# Reshaping an antibody against a helix-turn-helix protein

The target is a helix-turn-helix domain-containing protein from Pseudomonadota, and the binder is an antibody Fv.

Target sequence: MKDDKTPAPLAYSPLDAARRLGVGRSTIYELIKSGDLEVSKLGQRTLIHADSCDRVLEKFRVKSSSRA

Starting design: VH: EVQLVESGGGLVQPGGSLRLSCAASGFTFSKYWMSWVRQAPGKGLEWVANISPKSGSTYYLDSLKGRFTISRDNAKNSLYLQMNSLRAEDTAVYYCARFDPYYFKGLDPWGQGTLVTVSS VL: DIQMTQSPSSLSASVGDRVTITCRASQGIIILLAWYQQKPGKAPKLLLYAANKLQSGVPSRFSGSGSGTDFTLTISSLQPEDFATYYCQQIYSGSGTFGQGTKVEIK

Modelled complex:
């Protein structure tokens, strides 16, 4: 048995997604609108799919090299 | 009609291996997480393993890691559990179940279960 | 893994009683908790998901509450068909762990 770490979540709240991506809440909602973040609505709560956060993180890693 | 049917249970000696199957019908199998859950006679439910819709992620009960492997074949609408180095404490009814990733619902439906007995 | 602790392990109650079962997660799981009912010889049945949402066909006497780490299942007026074992499950992580169960018995 080699894994002591807590399993990754399947979903984040918008706040937790912002923390994970290192961005503000307005950027989270922009990413939702663009379709880069996938969500599910559970009543009034918005749950952001964790795998879409991972895809955004990978996308930003590749595209984070600035022209500067 | 949504259905899950487990098969492959039976009597096996300690140290042996067994492969469980779960045939799915009535829904788009490739869109759902799938789970194996077991229940030893007279005991509670114990989660065994989960697999993501496209097999990108697998999760196991810590004590079973290295002995059990969950897999799926989306072309065949089938879920599998390969169980190796079986022990008496692995004796249980094994259920497969579906998780709805769009709504993060619980497990629904469940199969009828298949009994695995590990005994000399 | 995220540990799920149910309380009590068992209880005895009469028809018409209000029954409350609690489930505590070892870390925050937002509202990603499901409740199941299991009768002897049967597969478990989903009762509630997202902490408080009733699955189709489940009587309204069942209700759920909670968020974060502390959750409850309430049966407002226990019926004869409600004598069963109840399980919670976190569906927050890919590990999907269950509580140990609560057996509700007729007094």
């Amino acid at each position: 048995m080699k894994d002591d770490k807590t399993p990754a979540p399947l979903a984040y709240s918008p706040l937790d997604a912002a923390r994970r991506l290192g961005v503000g809440r307005s950027t989270i909602y922009e990413l939702i609108k663009s379709g880069d973040l996938e969500v599910s609505k559970l009543g009034q709560r918005t749950l952001i799919h964790a795998d879409s956060c991972d895809r955004v993180l990978e996308k930003f890693r590749v595209k984070s090299s600035s022209r500067a | 009609e949504v259905q899950l049917v487990e098969s492959g249970g039976g009597l096996v000696q300690p140290g042996g291996s067994l492969r469980l199957s779960c045939a799915a019908s009535g829904f788009t199998f490739s869109k759902y997480w799938m789970s194996w859950v077991r229940q030893a006679p007279g005991k509670g439910l114990e989660w065994v393993a989960n697999i993501s819709p496209k097999s990108g992620s697998t999760y196991y009960l810590d004590s079973l890691k290295g002995r059990f492997t969950i897999s799926r074949d989306n072309a065949k609408n089938s879920l599998y559990l390969q169980m190796n180095s079986l022990r008496a404490e692995d004796t249980a009814v094994y259920y497969c179940a579906r998780f709805d990733p769009y709504y993060f619902k619980g497990l629904d439906p469940w199969g009828q279960g298949t009994l695995v007995t590990v005994s000399s | 893994d995220i540990q799920m602790t149910q309380s009590p392990s068992s209880l005895s109650a009469s028809v018409g009683d209000r029954v409350t079962i609690t489930c505590r997660a070892s870390q925050g799981i937002i509202i990603l908790l499901a409740w199941y009912q299991q009768k002897p010889g049967k597969a478990p049945k989903l009762l509630l998901y997202a902490a408080n949402k009733l699955q189709s066909g489940v009587p309204s006497r069942f209700s759920g509450s909670g968020s974060g780490t502390d959750f409850t299942l309430t049966i407002s007026s226990l019926q004869p068909e409600d004598f069963a074992t109840y399980y919670c499950q976190q569906i927050y992580s890919g590990s999907g762990t269950f509580g140990q169960g609560t057996k509700v018995e007729i007094k």

Binder residues carry H: (heavy chain) or L: (light chain) and are numbered sequentially along each chain. Residues without a prefix belong to the target.

The site combines a loop running from Pro7 to Ser13 with strand residues Ser40, Leu42, Arg45 and Leu47, plus Gly43 and His49 in other loops. Every structure and outcome here is computed, and none is measured. Each variant is built from the incumbent, the best design so far, and compared with it.

## H:Tyr103 to Met, H:Phe104 to Ile, L:Tyr92 to Val

Q: Is the prediction a gain, a loss or no change from these swaps?

A: A loss. In the starting design, H:Phe104 in CDR-H3 rests against Leu10, Ala11, Ser40 and His49, while H:Tyr103 grazes Ser40 and Leu42. L:Tyr92 in CDR-L3 lies on Pro9 and hydrogen-bonds to Leu10, backbone to backbone. The variant has no reliable pose. Losing broad aromatic surfaces may be why, but no single swap can be blamed.

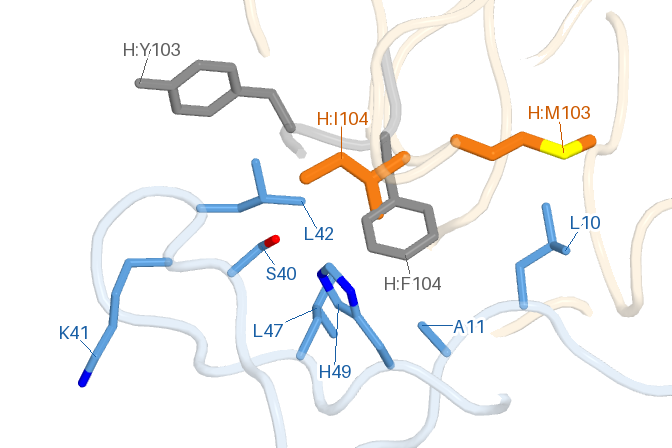
H:Phe104 to Ile and H:Tyr103 to Met are overlaid on the earlier pose near Leu10, Ser40, Leu42 and His49, with old side chains gray, new ones orange and target residues blue. Only one of the repeated predictions is pictured each time, with dashes for its possible hydrogen bonds; the description keeps to bonds found in a majority of the models.

## H:Tyr59 to Val, L:Tyr92 to Asp

Q: What is the computed verdict on this pair: a help, a hindrance or neither?

A: A hindrance. H:Tyr59 in CDR-H2 only brushes Ala8, whereas L:Tyr92 covers Pro9. The variant cannot be placed with confidence. A carboxylate seems a poor partner for proline's nonpolar ring, though the heavy-chain swap may contribute.

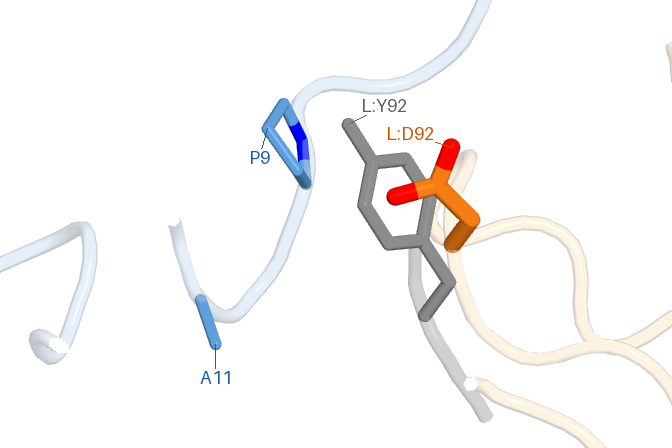
L:Tyr92 to Asp is overlaid on the earlier pose beside Pro9 and Ala11.

## L:Ile30 to Pro

Q: Is the proline version predicted to be a better binder than the incumbent?

A: No, a poorer one. L:Ile30 in CDR-L1 nestles against Tyr12 and Leu47, and with proline the pose becomes uncertain. Proline has less reach and restricts the backbone, either of which could spoil that fit.

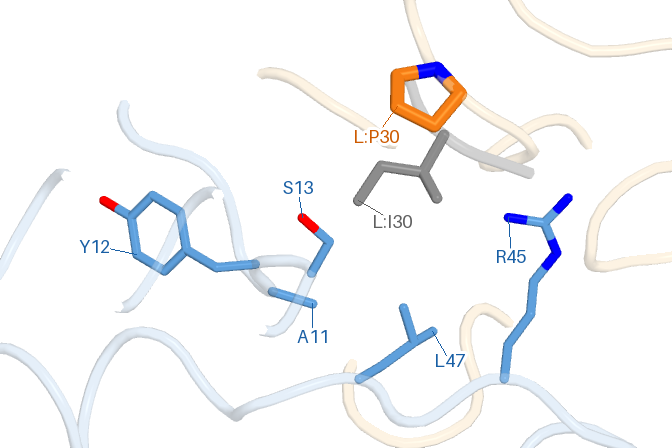
L:Ile30 to Pro is overlaid on the earlier pose near Tyr12, Arg45 and Leu47.

## L:Ile91 to Val, L:Ser93 to Thr

Q: Is this CDR-L3 pair an expected upgrade for binding?

A: Yes, an upgrade. L:Val91 skims Leu10 just as isoleucine does. L:Thr93 keeps serine's contact with Pro7 and also reaches Ala8. Its extra methyl group plausibly adds packing, although the swaps are not tested separately. Both enter the incumbent.

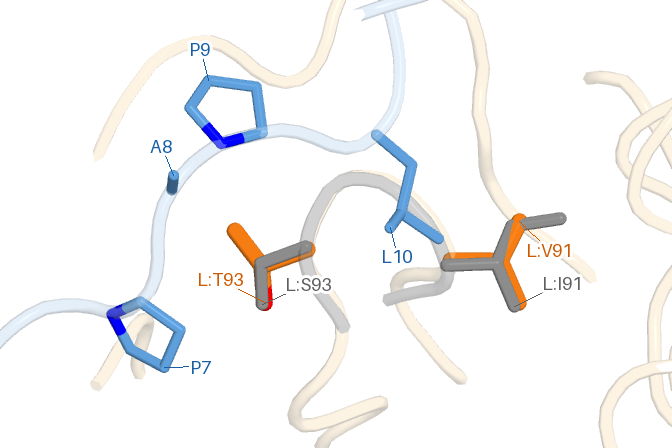
L:Ser93 to Thr and L:Ile91 to Val appear with Pro7, Ala8, Pro9 and Leu10.

## H:Phe99 to Leu, H:Tyr102 to Phe

Q: Would these CDR-H3 swaps change the modelled binding?

A: Yes, it becomes much weaker. In the incumbent, H:Phe99 presses on Leu10. H:Tyr102 leans on His49, hydrogen-bonds to the backbone of Val39 and bonds to Ser40 through its own backbone. The variant has no dependable pose. It gives up both a ring beside Leu10 and a hydroxyl, and their effects cannot be separated.

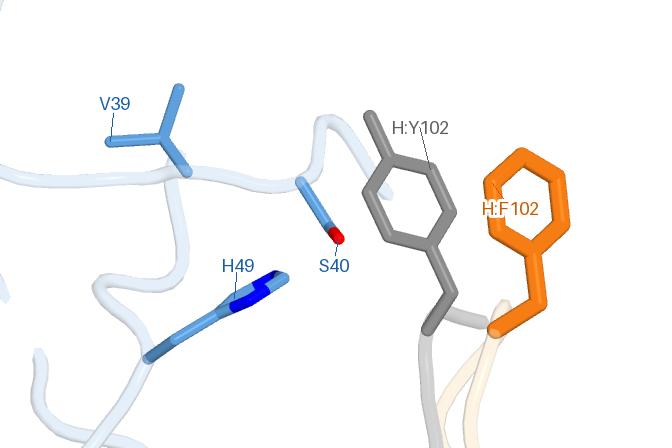
H:Tyr102 to Phe is shown with Val39, Ser40 and His49.

## H:Tyr103 to Arg, L:Ile31 to Val, L:Tyr92 to Glu

Q: Do these swaps bring a predicted gain, a loss or no change?

A: A large loss. Beforehand, H:Tyr103 grazes Leu42, L:Ile31 in CDR-L1 meets Arg45, and L:Tyr92 holds Pro9 and Leu10. Afterwards, no trustworthy pose emerges. Charges next to nonpolar residues are a possible cause, as is the shorter side chain beside Arg45.

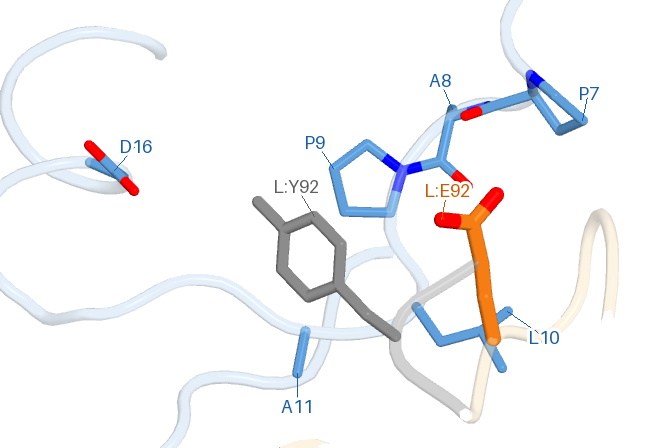
L:Tyr92 to Glu is overlaid on the earlier pose near Pro9, Leu10 and Asp16.

## L:Ile30 to Leu

Q: Is leucine expected to help binding, hinder it or do neither?

A: Hinder it. L:Ile30 now sits against Ser13, Arg45 and Leu47. Leucine makes only glancing contact with Ala11, Tyr12, Ser13, Asp16 and Leu47, and a new contact between L:Ile31 and Leu42 does not compensate. The two side chains are isomers, so shape probably matters: isoleucine branches nearer the backbone and seems to fit better than either leucine or proline.

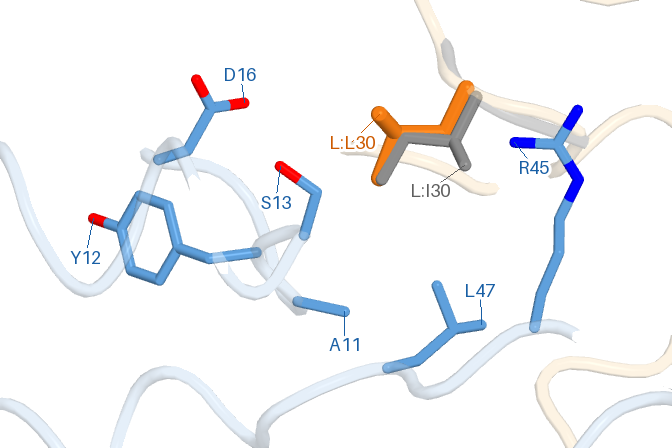
L:Ile30 to Leu is shown among Tyr12, Ser13, Arg45 and Leu47.

## L:Tyr92 to Met, L:Thr93 to Val

Q: Does this version come out as a better binder than the incumbent?

A: No, it is predicted to be far poorer. L:Tyr92 and L:Thr93 together grip the stretch from Pro7 to Leu10, and without them the placement is unreliable. Methionine trades a flat ring for a flexible chain, while valine keeps threonine's shape but lacks its hydroxyl. Either could matter.

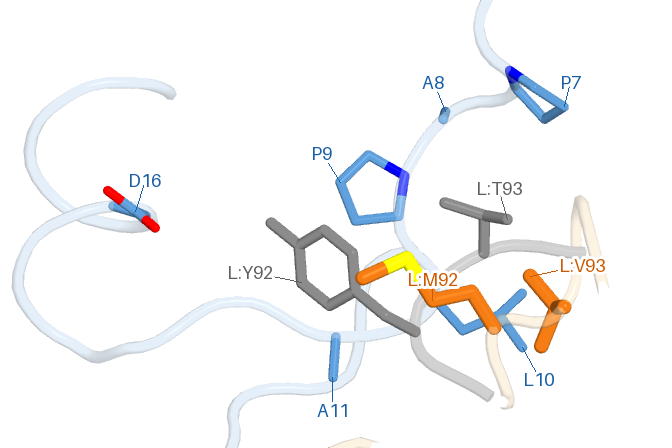
L:Tyr92 to Met and L:Thr93 to Val are overlaid on the earlier pose along Pro7, Ala8, Pro9 and Leu10.

## L:Leu32 to Tyr, L:Lys53 to Arg

Q: Is this pair a computed upgrade over the incumbent?

A: No, a steep downgrade. L:Leu32 in CDR-L1 contacts Leu47, and L:Lys53 in CDR-L2 contacts Leu42. Both replacements are bulkier, and the variant finds no convincing pose. Crowding is plausible but cannot be pinned on either swap.

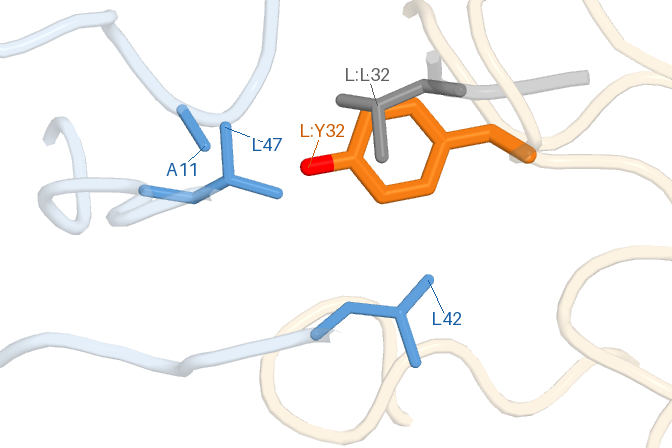
L:Leu32 to Tyr is shown with Ala11, Leu42 and Leu47.

## L:Lys53 to Leu

Q: Would leucine leave the predicted binding any different?

A: Yes, much stronger. Both side chains lie against Leu42, but leucine offers a branched hydrocarbon surface without a charge, which likely suits that partner better. Elsewhere, L:Ile30 regains Tyr12, and framework residue L:Ser67 forms a hydrogen bond to Arg45. L:Leu53 joins the incumbent.

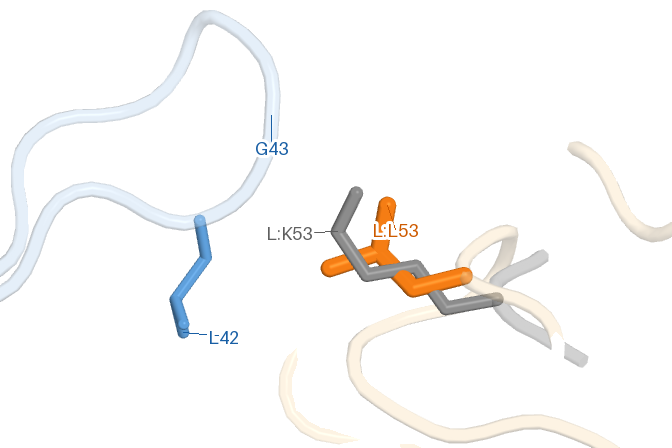
L:Lys53 to Leu is shown beside Leu42 and Gly43.

## L:Thr93 to Gln

Q: Gain, loss or no change in computed binding from glutamine?

A: A large loss. L:Thr93 tucks against Pro7, whereas the glutamine variant cannot be positioned reliably. Serine and threonine both make this contact, which suggests that a long polar side chain fits poorly here.

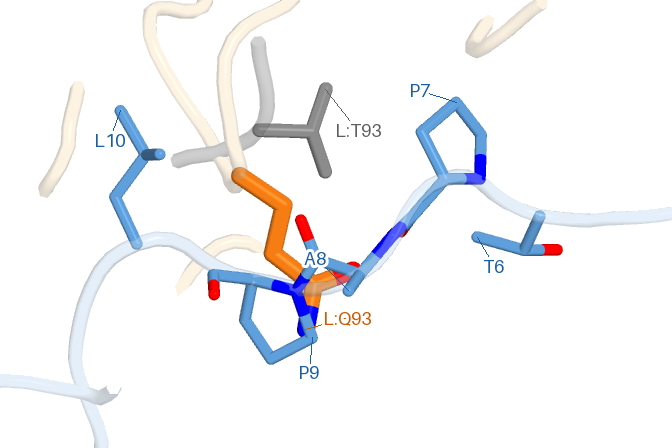
L:Thr93 to Gln is overlaid on the earlier pose near Pro7, Ala8 and Pro9.

## L:Leu32 to Glu

Q: What is the predicted verdict on glutamate: a help, a hindrance or neither?

A: A major hindrance. L:Leu32 makes a leucine-to-leucine contact with Leu47, and with glutamate the pose is in doubt. Burying a carboxylate there would probably cost it water without supplying a polar partner.

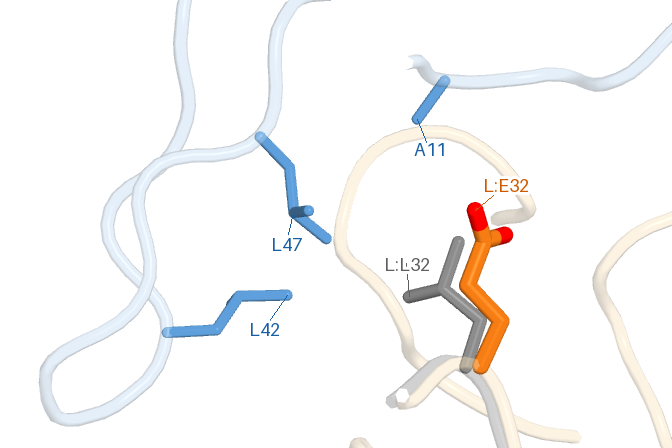
L:Leu32 to Glu is overlaid on the earlier pose near Ala11, Leu42 and Leu47.

## L:Ala50 to Asp

Q: Is the aspartate version expected to be a better binder than the incumbent?

A: No, a much poorer one. The methyl group of L:Ala50 in CDR-L2 sits against Leu42, and the variant has no credible pose. Aspartate adds both bulk and charge, and either may be unwelcome on this nonpolar patch.

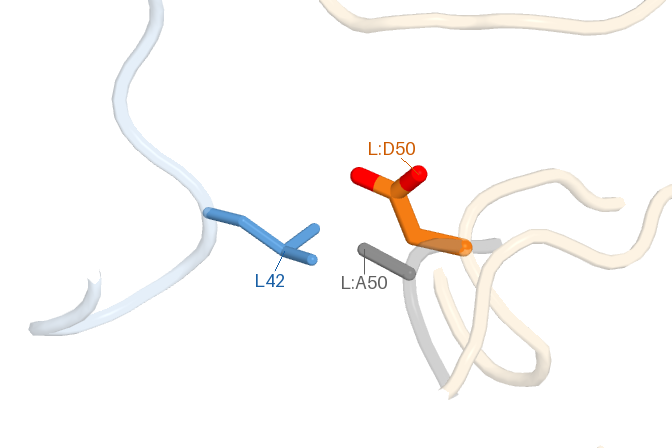
L:Ala50 to Asp is shown next to Leu42.

## H:Tyr102 to Pro, H:Tyr103 to Glu

Q: Are these swaps a predicted upgrade for binding?

A: No, a large downgrade. H:Pro102 keeps the backbone bond to Ser40 but loses tyrosine's bond to Val39 and its packing against Glu38 and His49. H:Tyr103 now rests on Leu42, whereas glutamate only skims Leu42 and Ser40. H:Phe104 picks up both of those residues, but L:Leu53 loses Leu42. Poorer coverage of this strand may explain the drop.

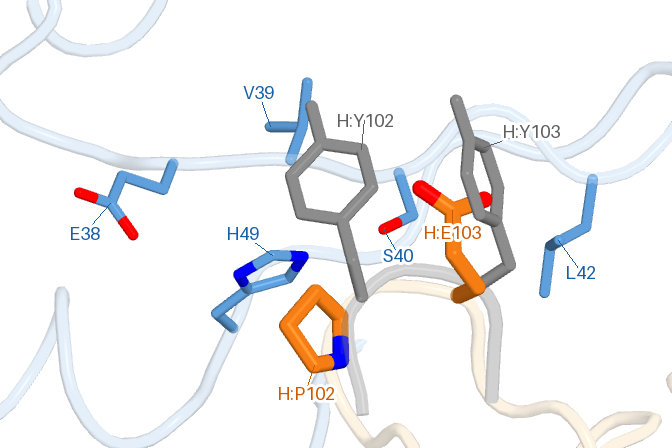
H:Tyr102 to Pro and H:Tyr103 to Glu appear with Glu38, Val39, Ser40, Leu42 and His49.

## H:Tyr102 to Ile, L:Leu53 to Val

Q: Would this pair bind any differently in the model?

A: Yes, far more weakly. H:Ile102 retains only the backbone bond to Ser40, giving up Glu38, Val39 and His49. L:Val53 makes no lasting target contact, perhaps because it is too short to reach Leu42. H:Tyr103 also loses Leu42. Either swap could drive the decline.

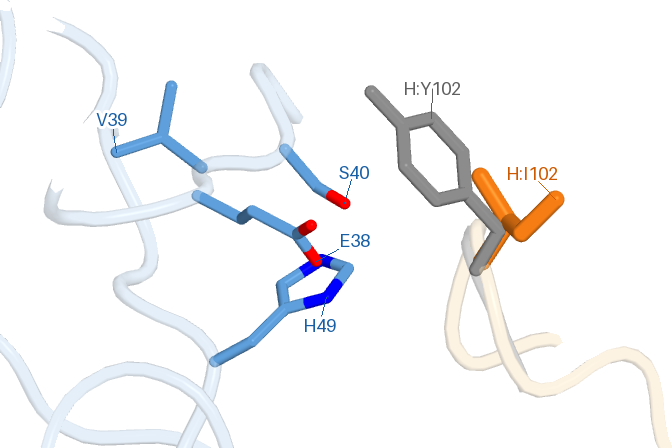
H:Tyr102 to Ile is shown with Glu38, Val39, Ser40 and His49.

## H:Tyr103 to His

Q: Does histidine give a predicted gain, a loss or no change?

A: A large loss. Tyrosine lies firmly on Leu42, while histidine only brushes it. H:Phe104 gains contact with Leu42, but the bond from L:Ser67 to Arg45 disappears. The smaller, more polar ring apparently covers the leucine less well.

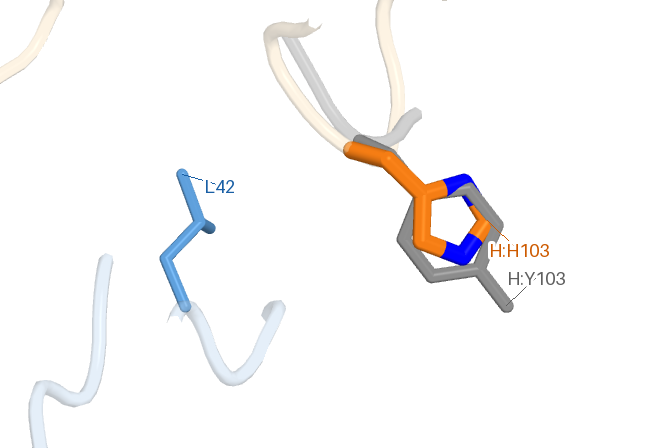
H:Tyr103 to His is shown beside Leu42.

## H:Tyr102 to Lys, L:Gly94 to Pro, L:Gly96 to Ser

Q: Are these swaps computed to help, hinder or do neither?

A: They help. H:Lys102 gives up tyrosine's packing and its bond to Val39, but its backbone now bonds to His49 as well as Ser40. In CDR-L3, L:Gly94 only grazes Ala8 and Leu10, whereas proline settles against Leu10. Neither residue at L:96 holds a steady target contact, and H:Trp33 loses Leu10.

Proline may stiffen the loop while adding nonpolar surface, but no swap can take the credit alone. The tyrosine at H:102 is evidently replaceable in this setting. All three swaps enter the incumbent.

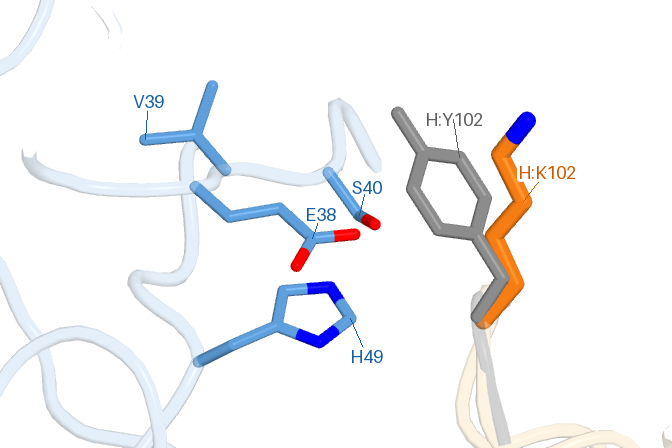
H:Tyr102 to Lys is shown with Glu38, Val39, Ser40 and His49.

## L:Val91 to Ile, L:Tyr92 to Leu

Q: Is this version predicted to be a better binder than the incumbent?

A: No, a poorer one. L:Ile91 skims Leu10 as valine does, and L:Leu92 preserves both the Pro9 contact and the backbone bond to Leu10. H:Phe104 gains Ser40 and Leu42, while H:Tyr103 loses Leu42. These contacts do not clearly explain the result.

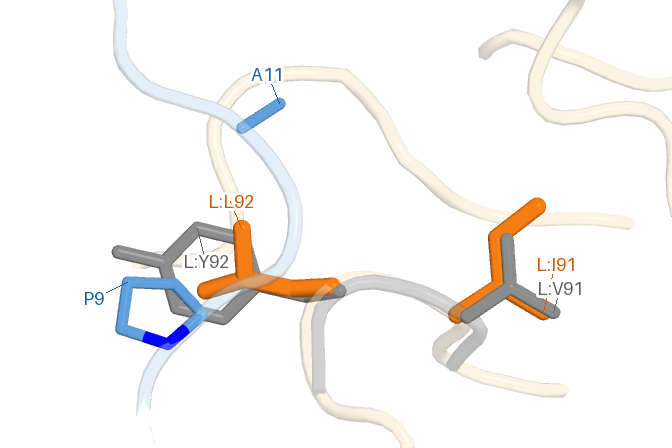
L:Tyr92 to Leu and L:Val91 to Ile appear with Pro9 and Ala11.

## The best design

The best design carries H:Tyr102 to Lys, L:Lys53 to Leu, L:Ile91 to Val, L:Ser93 to Thr, L:Gly94 to Pro and L:Gly96 to Ser. It is predicted to bind far better than the starting design, and its interface is modelled with confidence.

Final design: VH: EVQLVESGGGLVQPGGSLRLSCAASGFTFSKYWMSWVRQAPGKGLEWVANISPKSGSTYYLDSLKGRFTISRDNAKNSLYLQMNSLRAEDTAVYYCARFDPKYFKGLDPWGQGTLVTVSS VL: DIQMTQSPSSLSASVGDRVTITCRASQGIIILLAWYQQKPGKAPKLLLYAANLLQSGVPSRFSGSGSGTDFTLTISSLQPEDFATYYCQQVYTPSSTFGQGTKVEIK

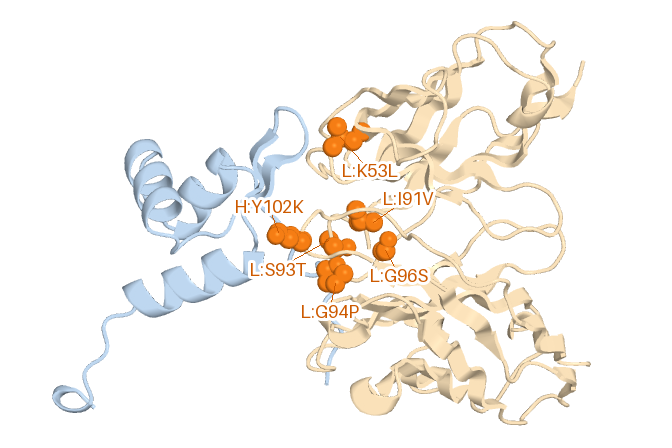
The whole final complex has the target in pale blue and the binder in pale orange, with side chains that differ from the start as orange spheres.

## What this target wants

The predictions favor well-fitted, largely nonpolar cover for the target's leucines. Leu42 is best served by small L:Ala50, hydrophobic L:Leu53 and aromatic H:Tyr103, with L:Ile31 alongside. Leu47 takes the aliphatic L:Leu32 and L:Ile30, whose particular branching seems to matter. Leu10 is met by the rings of H:Phe99, H:Phe104 and L:Pro94, though none is tested alone.

Along the neighboring loop, the predictions favor compact L:Thr93 at Pro7 and L:Tyr92 at Pro9. Every variant replacing that tyrosine fares worse, but always with other swaps present. Hydrogen bonds run from the backbone of L:Tyr92 to Leu10, from the backbone of H:Lys102 to Ser40 and His49, and from L:Ser67 to Arg45.

The clearest things to avoid are acidic side chains at L:32 and L:50, glutamine at L:93, histidine at H:103, and leucine or proline at L:30. Each weakens predicted binding on its own.